# Mutations in a minibinder against the copper-sensing repressor CsoR

The target is the copper-sensing transcriptional repressor CsoR from Bacillota.

Target sequence: MSDTDINTEESNESCPHCSGKHKARDAKEKRDLMNRLKRIEGQVRGVEGMLENDVYCTDILMQVSAITSALNSFNKVLLANHMRSCVADNIREGNDEIIDELVVTLQKLMK

Starting binder sequence: ESEEEEIEEIFARMARILLARNPGMSPEEREDTREFFELNAEWFFLEDGDDEEGRRLRRRWRRRMRRIRRILRRRRQ

Modelled complex:
């Protein structure tokens, strides 16, 4: 962690969104997230092809279900990265408002 | 060590912070707070599926979420 542009002053990373303390980790995690999105993009294109070829409805629905699961997994990875960095840091600093924000986020993700 | 243990510890820490900073909670509210964060940790590692286990978890989670939102709103007022 040698990045100074992220975690320095509270003013800019702004409440409650931090931080670059884990820049090297962020790059690896960003790459994983991008790969997941590229895979999902391919799955959506697959559904387009199924429609073009008049594939049975239930087979299409099964594929869409798989896409939904992949997106949910992406959301969990993204949130886990946020928890290990921004949330953890704010908790250590006594900035408890991050907990309220996380609860709202969880409410929106959990369906 | 695993990612699961790391996420569980973060949720447990959040629960402890809320309990310590809200001493006026009833015993029921304290238990709901602990259970809520335990359920969130379980959710992280639940496979997406339509099985009974997943449905049961989501029902328990929704009940606790409503209570936690109420507690957090009171805290701000």
């Amino acid at each position: 962690m040698s990045d100074t542009d992220i975690n320095t002053e509270e003013s800019n990373e702004s409440c409650p969104h931090c931080s670059g303390k884990h820049k090297a980790r962020d790059a690896k995690e960003k790459r994983d997230l991008m790969n997941r999105l590229k895979r999902i993009e391919g799955q959506v294109r697959g559904v387009e092809g199924m429609l073009e070829n008049d594939v049975y409805c239930t087979d299409i629905l099964m594929q869409v279900s798989a896409i939904t699961s992949a997106l949910n997994s992406f959301n969990k990875v993204l949130l886990a990265n946020h928890m290990r960095s921004c949330v953890a840091d704010n908790i250590r600093e006594g900035n408890d408002e991050i907990i309220d924000e996380l609860v709202v986020t969880l409410q929106k993700l959990m369906k | 060590e695993s990612e699961e243990e790391e996420i569980e510890e973060i949720f447990a820490r959040m629960a402890r912070i809320l309990l310590a900073r809200n001493p006026g909670m009833s015993p029921e509210e304290r238990e709901d707070t602990r259970e809520f964060f335990e359920l969130n940790a379980e959710w992280f590692f639940l496979e997406d599926g339509d099985d009974e286990e997943g449905r049961r978890l989501r029902r328990r989670w929704r009940r606790r979420m409503r209570r936690i939102r109420r507690i957090l709103r009171r805290r701000r007022q």

All structures and binding effects described here are predicted by computation, not measured.

## L46→M

The first candidate, L46→M, is predicted to be neutral. This binder loop residue forms a backbone hydrogen bond with target K76 as either leucine or methionine, so the side chain appears to matter little. The starting design is retained.

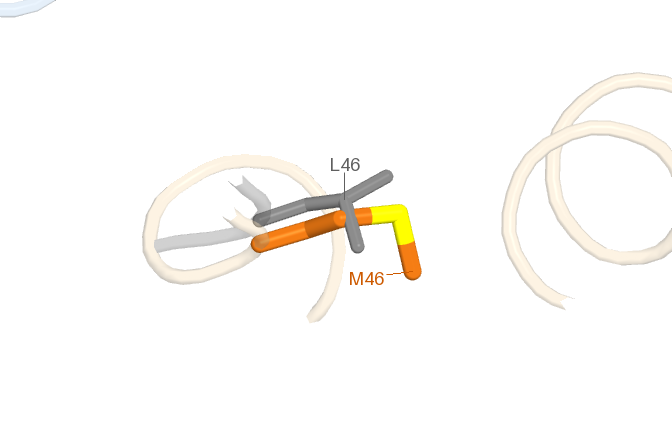
Close-up of L46→M, with the old side chain gray and the new one orange; target residues, blue in other close-ups, are too distant to be drawn. Here and below, any dashes link polar atoms that lie close in one sampled model; the text follows the consensus of the predictions, so the two can differ.

## L72→I

Binder mutation L72→I makes no appreciable difference to predicted binding. From helix 3, isoleucine lies against target D100 and V103 just as leucine does. The two are equal in size and similarly hydrophobic, and the site seems indifferent to their branching. Leucine stays.

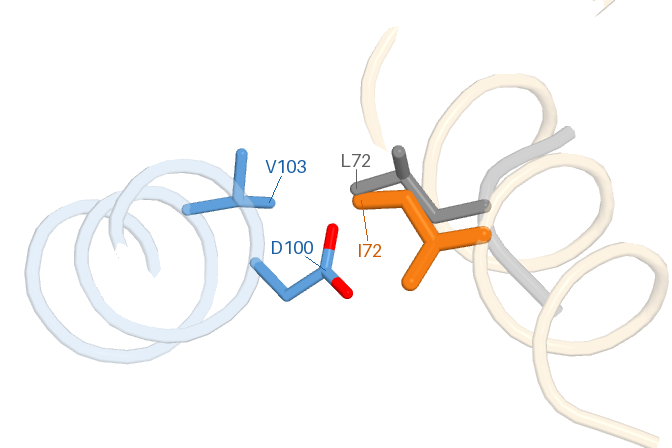
L72→I with target D100 and V103.

## F44→M

With F44→M in helix 2, the binder is more likely to bind, by the model. Phenylalanine contacts target K76, L79, A80 and M83, whereas methionine gives up K76 and keeps the hydrophobic residues. In helix 1, binder I7 gains target M83 and R84, while binder I17 loses target I91.

A flexible nonpolar chain may fit this patch better than a rigid ring, letting helix 1 settle against it too. This candidate becomes the best design so far.

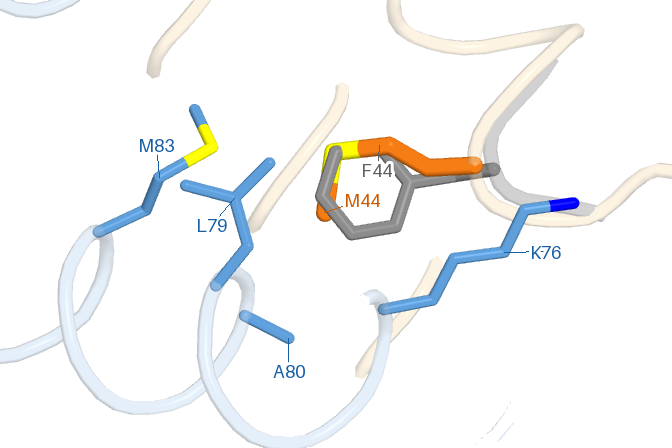
F44→M with target K76, L79, A80 and M83.

## L72→F

Introducing L72→F is predicted to be deleterious. The binder's new ring keeps target V103 but loses D100. Although binder F37 now reaches V103, binder M65 no longer does, and the hydrogen bond from binder R69 to target Q107 disappears. The bulkier side chain probably shifts helix 3 on the target surface. The mutation is discarded.

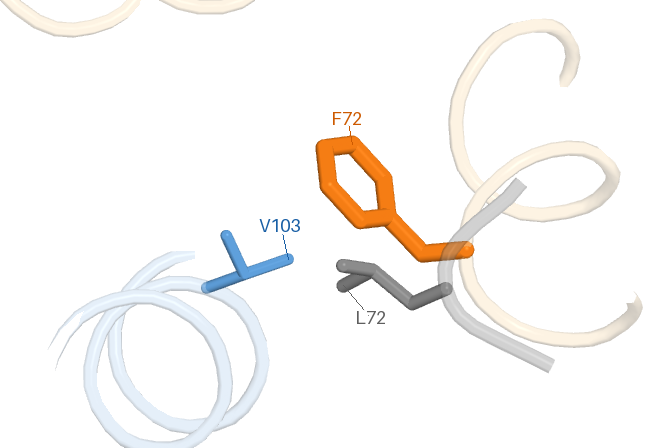
L72→F with target V103, the old binder superimposed on the new pose.

## M14→W

The M14→W candidate is far less likely to bind, by the model, than the best design so far. Binder M14 extends from helix 1 into a hydrophobic patch that includes target I99 and L102. With tryptophan there, no reliable binding arrangement emerges, so its contacts cannot be interpreted. A plausible cause is that the large indole does not fit where the slender methionine does, and M14 is kept.

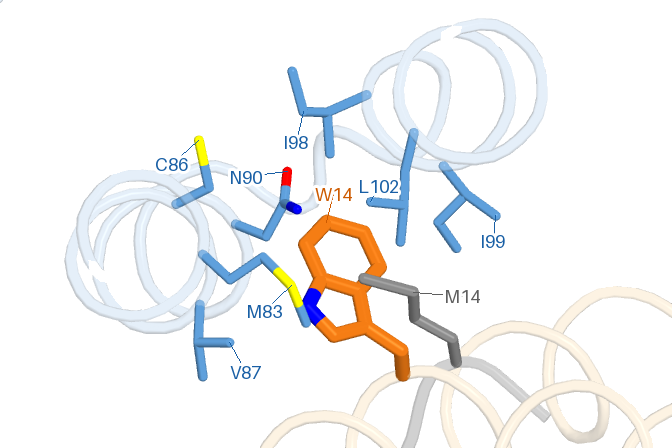
M14→W with target M83, C86, V87, N90, I98, I99 and L102.

## M44→A

Shortening the binder side chain through M44→A is predicted to be strongly deleterious. Methionine covers target L79, A80 and M83, but alanine only grazes K76. Binder I7 also loses target R84, and binder W43 loses its backbone hydrogen bond to target K76.

Taken with the phenylalanine result, this suggests that position 44 needs enough nonpolar length to fill the patch, preferably without a rigid ring. Methionine remains.

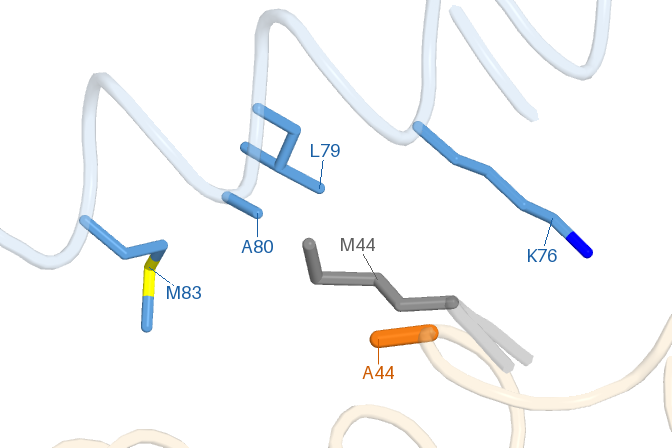
M44→A with target K76, L79, A80 and M83.

## L46→M and L72→M

Together, L46→M and L72→M are predicted to be neutral. Binder position 46 keeps its backbone hydrogen bond to target K76, and binder M72 adds target I99 to the existing contacts with D100 and V103. The wider contact brings no evident gain for the pair, although it fits the view that position 72 accepts various medium-sized nonpolar chains. Neither mutation is adopted here.

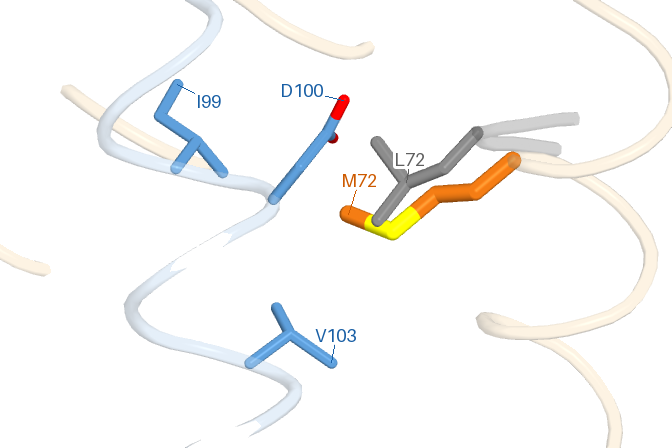
L72→M with target I99, D100 and V103.

## I10→W

A strongly deleterious effect is predicted for I10→W in binder helix 1. Isoleucine rests on target M83 and R84, while tryptophan lies further along the target helix, at A88 and I91. Binder I7 loses M83 and R84 as well, and binder M44 loses M83. A new hydrogen bond from binder R21 to the backbone of target D96 does not compensate.

The large ring appears to disrupt the cluster around target M83, costing its neighbors their contacts too. I10 is retained.

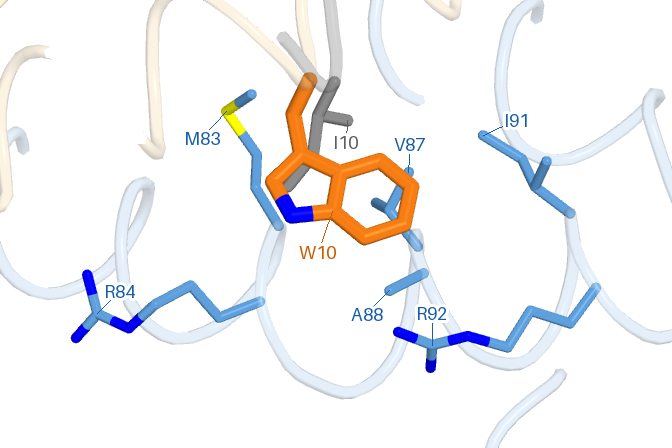
I10→W with target M83, R84, V87, A88, I91 and R92.

## N40→S and L46→M

The combination of N40→S and L46→M is predicted to be beneficial. In binder helix 2, N40 presses against target L106, which the smaller serine scarcely reaches, and binder F36 gains contact with that leucine. Binder M46 preserves the backbone hydrogen bond to target K76.

Withdrawing a polar amide from a hydrophobic surface could let a phenylalanine pack there instead. The earlier neutral results with L46→M are consistent with this, but N40→S is never tested alone, so the gain belongs to the pair. Both mutations enter the best design so far.

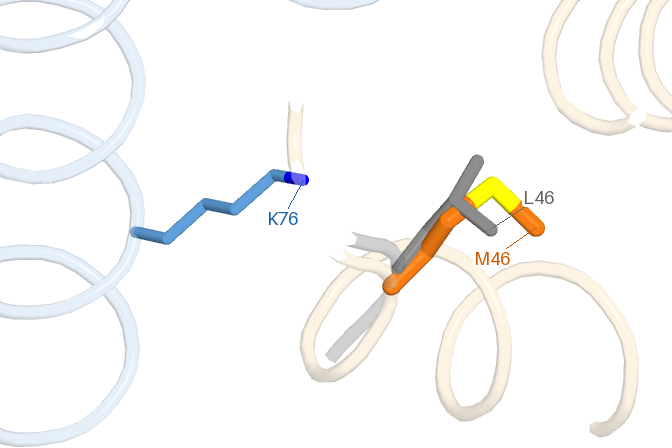
L46→M with target K76.

## M65→L

Adding M65→L to helix 3 makes the binder more likely to bind, by the model. Methionine touches target V103, Q107 and M110, whereas leucine touches only Q107. Binder F11 gains target L102, and binder R75 gains target D96. Meanwhile, binder L18, F36 and I68 lose their respective contacts with target I99, L106 and V103.

These mixed changes do not explain the improvement. Leucine favors helices and has less conformational freedom to lose on binding, which may contribute. L65 is carried forward in the new best design so far.

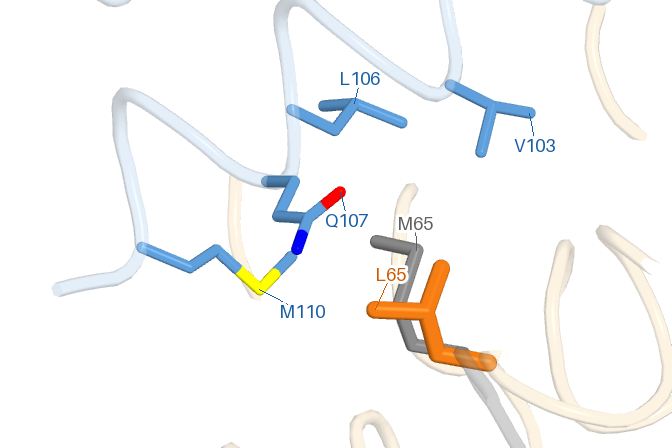
M65→L with target V103, L106, Q107 and M110.

## M14→Y and S40→W

Pairing M14→Y with S40→W is predicted to be strongly deleterious. Beforehand, binder M14 sits against target I99 and L102, and binder S40 only brushes target L106 and M110. With both aromatic residues present, the model cannot place the binder with confidence.

Crowding at position 14 would agree with the M14→W result, but either ring could be responsible. Both mutations are dropped.

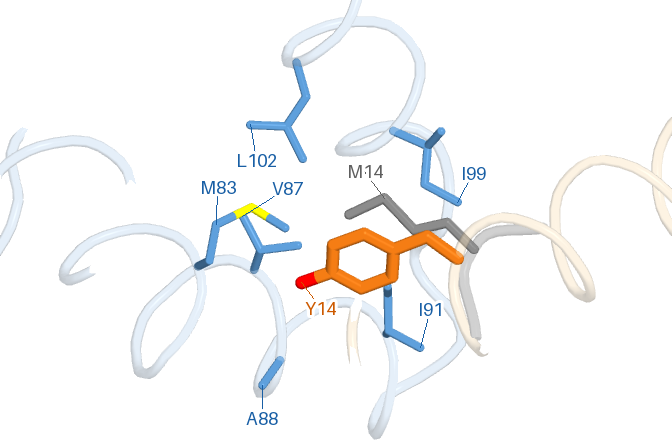
M14→Y with target M83, V87, A88, I91, I99 and L102.

## I10→P and R75→N

A binder carrying I10→P and R75→N is much less likely to bind, by the model. P10 still touches target M83, but N75 has no consistent target partner, whereas R75 reaches target D96. The salt bridge between binder E3 and target R84 is lost, as are the contacts of binder I7 with target M83 and R84.

Proline lacks a backbone amide hydrogen and may distort helix 1, while asparagine removes a positive charge near an acidic target residue. These effects cannot be separated, and neither mutation is kept.

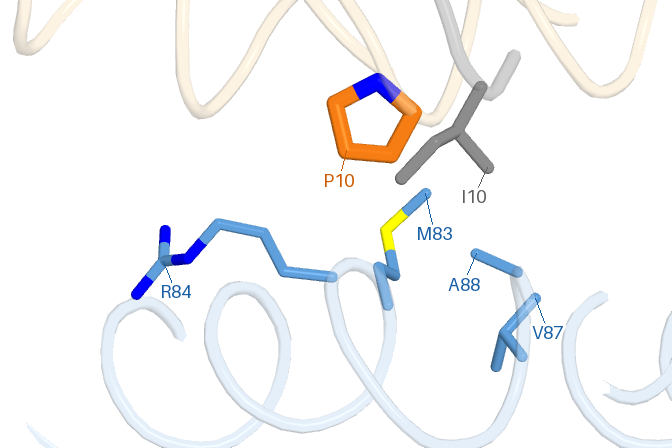
I10→P with target M83, R84, V87 and A88.

## R69→L

The helix 3 mutation R69→L is predicted to be deleterious. Binder R69 hydrogen bonds to target Q107, whereas leucine makes only marginal contact with Q107 and V103. Binder L18, F36 and I68 regain their earlier contacts, but binder F11, I17 and R58 lose target L102, I91 and K111, respectively.

The long polar arginine probably helps to position helix 3 through a bond that leucine cannot form. R69 stays.

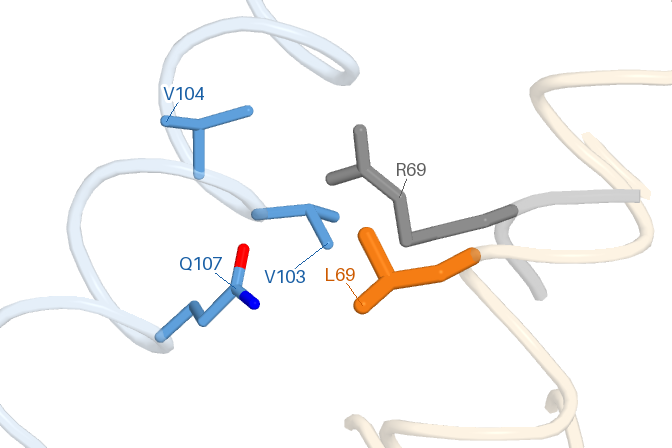
R69→L with target V103, V104 and Q107.

## E6→A

Predicted binding is essentially unchanged by E6→A, near the start of binder helix 1. Glutamate lies against target R84, which alanine hardly reaches, and binder R58 loses target K111. Despite their opposite charges, E6 and R84 form no salt bridge in the best design so far. Binder E3 supplies that bridge, which may be why E6 is dispensable. The mutation is not adopted.

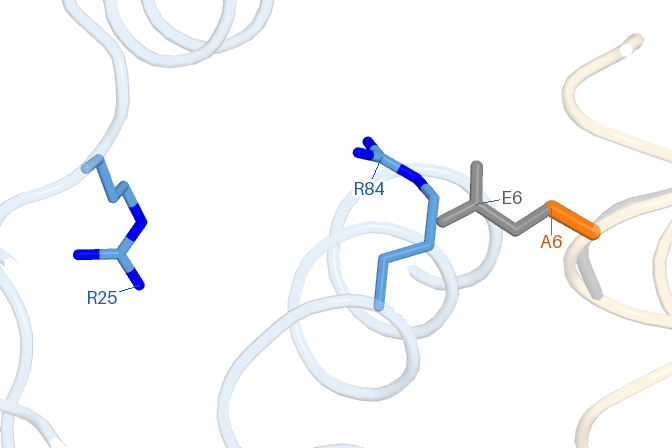
E6→A with target R25 and R84.

## I17→V

For I17→V, the prediction is neutral. This helix 1 residue of the binder keeps target I99 and exchanges I91 for D96. Its neighbor L18 gains target I99, while binder I7 and R58 lose target R84 and K111, respectively. The site seems to tolerate a slightly smaller hydrophobic residue, perhaps because L18 shares the packing. The best design so far keeps I17.

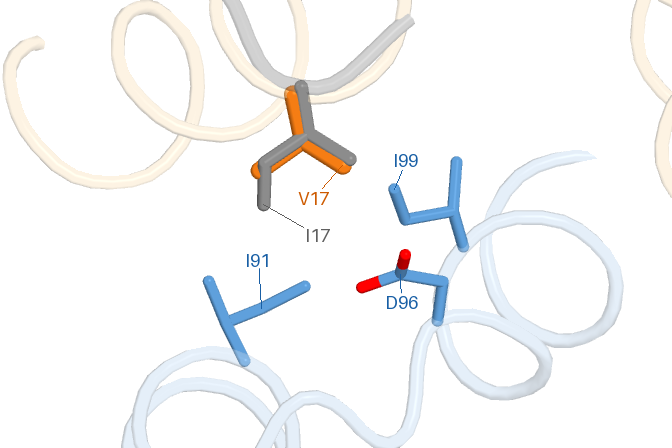
I17→V with target I91, D96 and I99.

## F11→Y

By the model, F11→Y leaves the binder about as likely to bind. Either ring projects from helix 1 onto target M83, L102 and L106, and the only contact lost is between binder R58 and target K111. The added hydroxyl is apparently accommodated without benefit, so phenylalanine is retained.

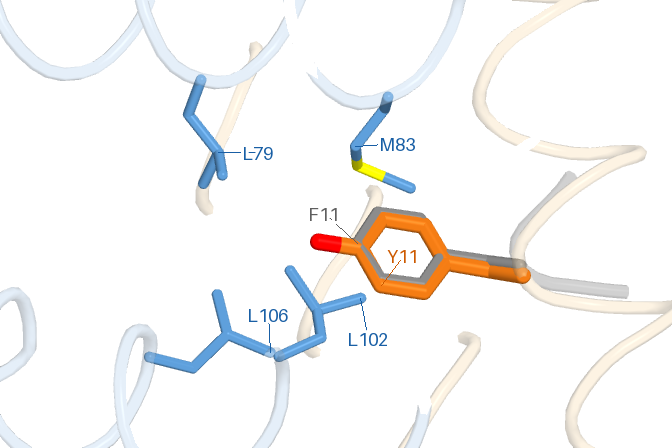
F11→Y with target L79, M83, L102 and L106.

## W43→D and M46→D

The double mutation W43→D and M46→D is predicted to be strongly deleterious. Both binder positions keep their backbone hydrogen bonds to target K76. However, W43 in helix 2 spans target K76, L106, L109 and M110, and aspartate retains packing only with M110. Binder F11 loses target L102 and L106, and binder D48 loses its hydrogen bond to target S69. Binder L18 and F36 recover target I99 and L106, respectively.

A short, charged side chain is probably a poor cover for this hydrophobic surface, though D46 may share responsibility. Neither mutation is carried forward.

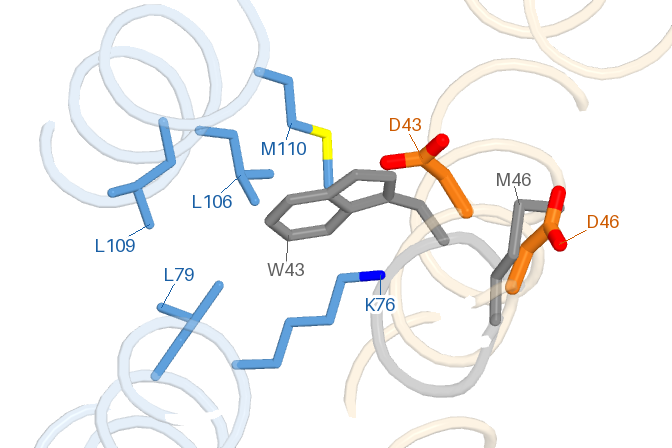
W43→D and M46→D with target K76, L79, L106, L109 and M110.

## Final design

The best design overall carries N40→S, F44→M, L46→M and M65→L. By the model, it is far more likely to bind than the starting design, and its interface is predicted with confidence.

Final binder sequence: ESEEEEIEEIFARMARILLARNPGMSPEEREDTREFFELSAEWMFMEDGDDEEGRRLRRRWRRRLRRIRRILRRRRQ

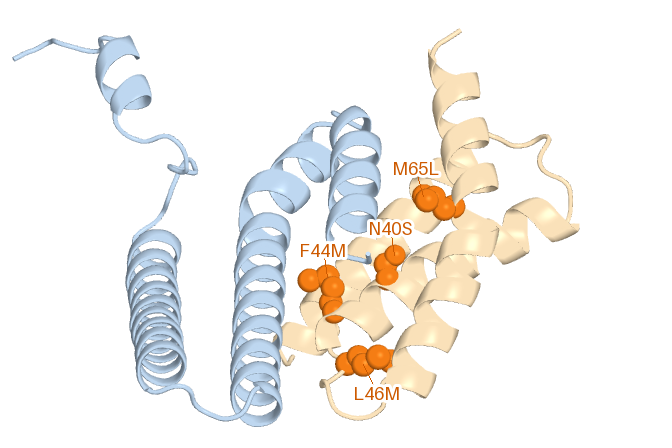
The final complex, with the target pale blue, the binder pale orange and the side chains that differ from the start as orange spheres.

## What the predictions favor against CsoR

The predictions favor a closely fitted hydrophobic center. Target L79, A80 and M83 are covered by binder I7, I10, F11 and M44, and at position 44 methionine is preferred to phenylalanine and especially to alanine. Toward target I91, I99 and L102, the favored residues are methionine at binder position 14 and isoleucine or valine at 17. Aromatic rings suit binder position 11, as phenylalanine or tyrosine, and position 43, where tryptophan covers target L106, L109 and M110. Along helix 3, leucine is preferred to methionine at 65, and a medium-sized, nonaromatic hydrophobic residue suits 72.

Polar contacts border this center. Binder R69 is worth keeping for its hydrogen bond to target Q107. The modelled salt bridges from binder E3 to target R84 and from binder R21 to target D96 are not tested directly. Binder position 46 binds target K76 through its backbone, and its methionine is favored only in combination with S40.

The predictions argue against tryptophan at binder positions 10 and 14, phenylalanine at 72, alanine at 44 and leucine at 69. They also disfavor the pairs Y14 with W40, P10 with N75, and D43 with D46, whose individual effects remain unresolved.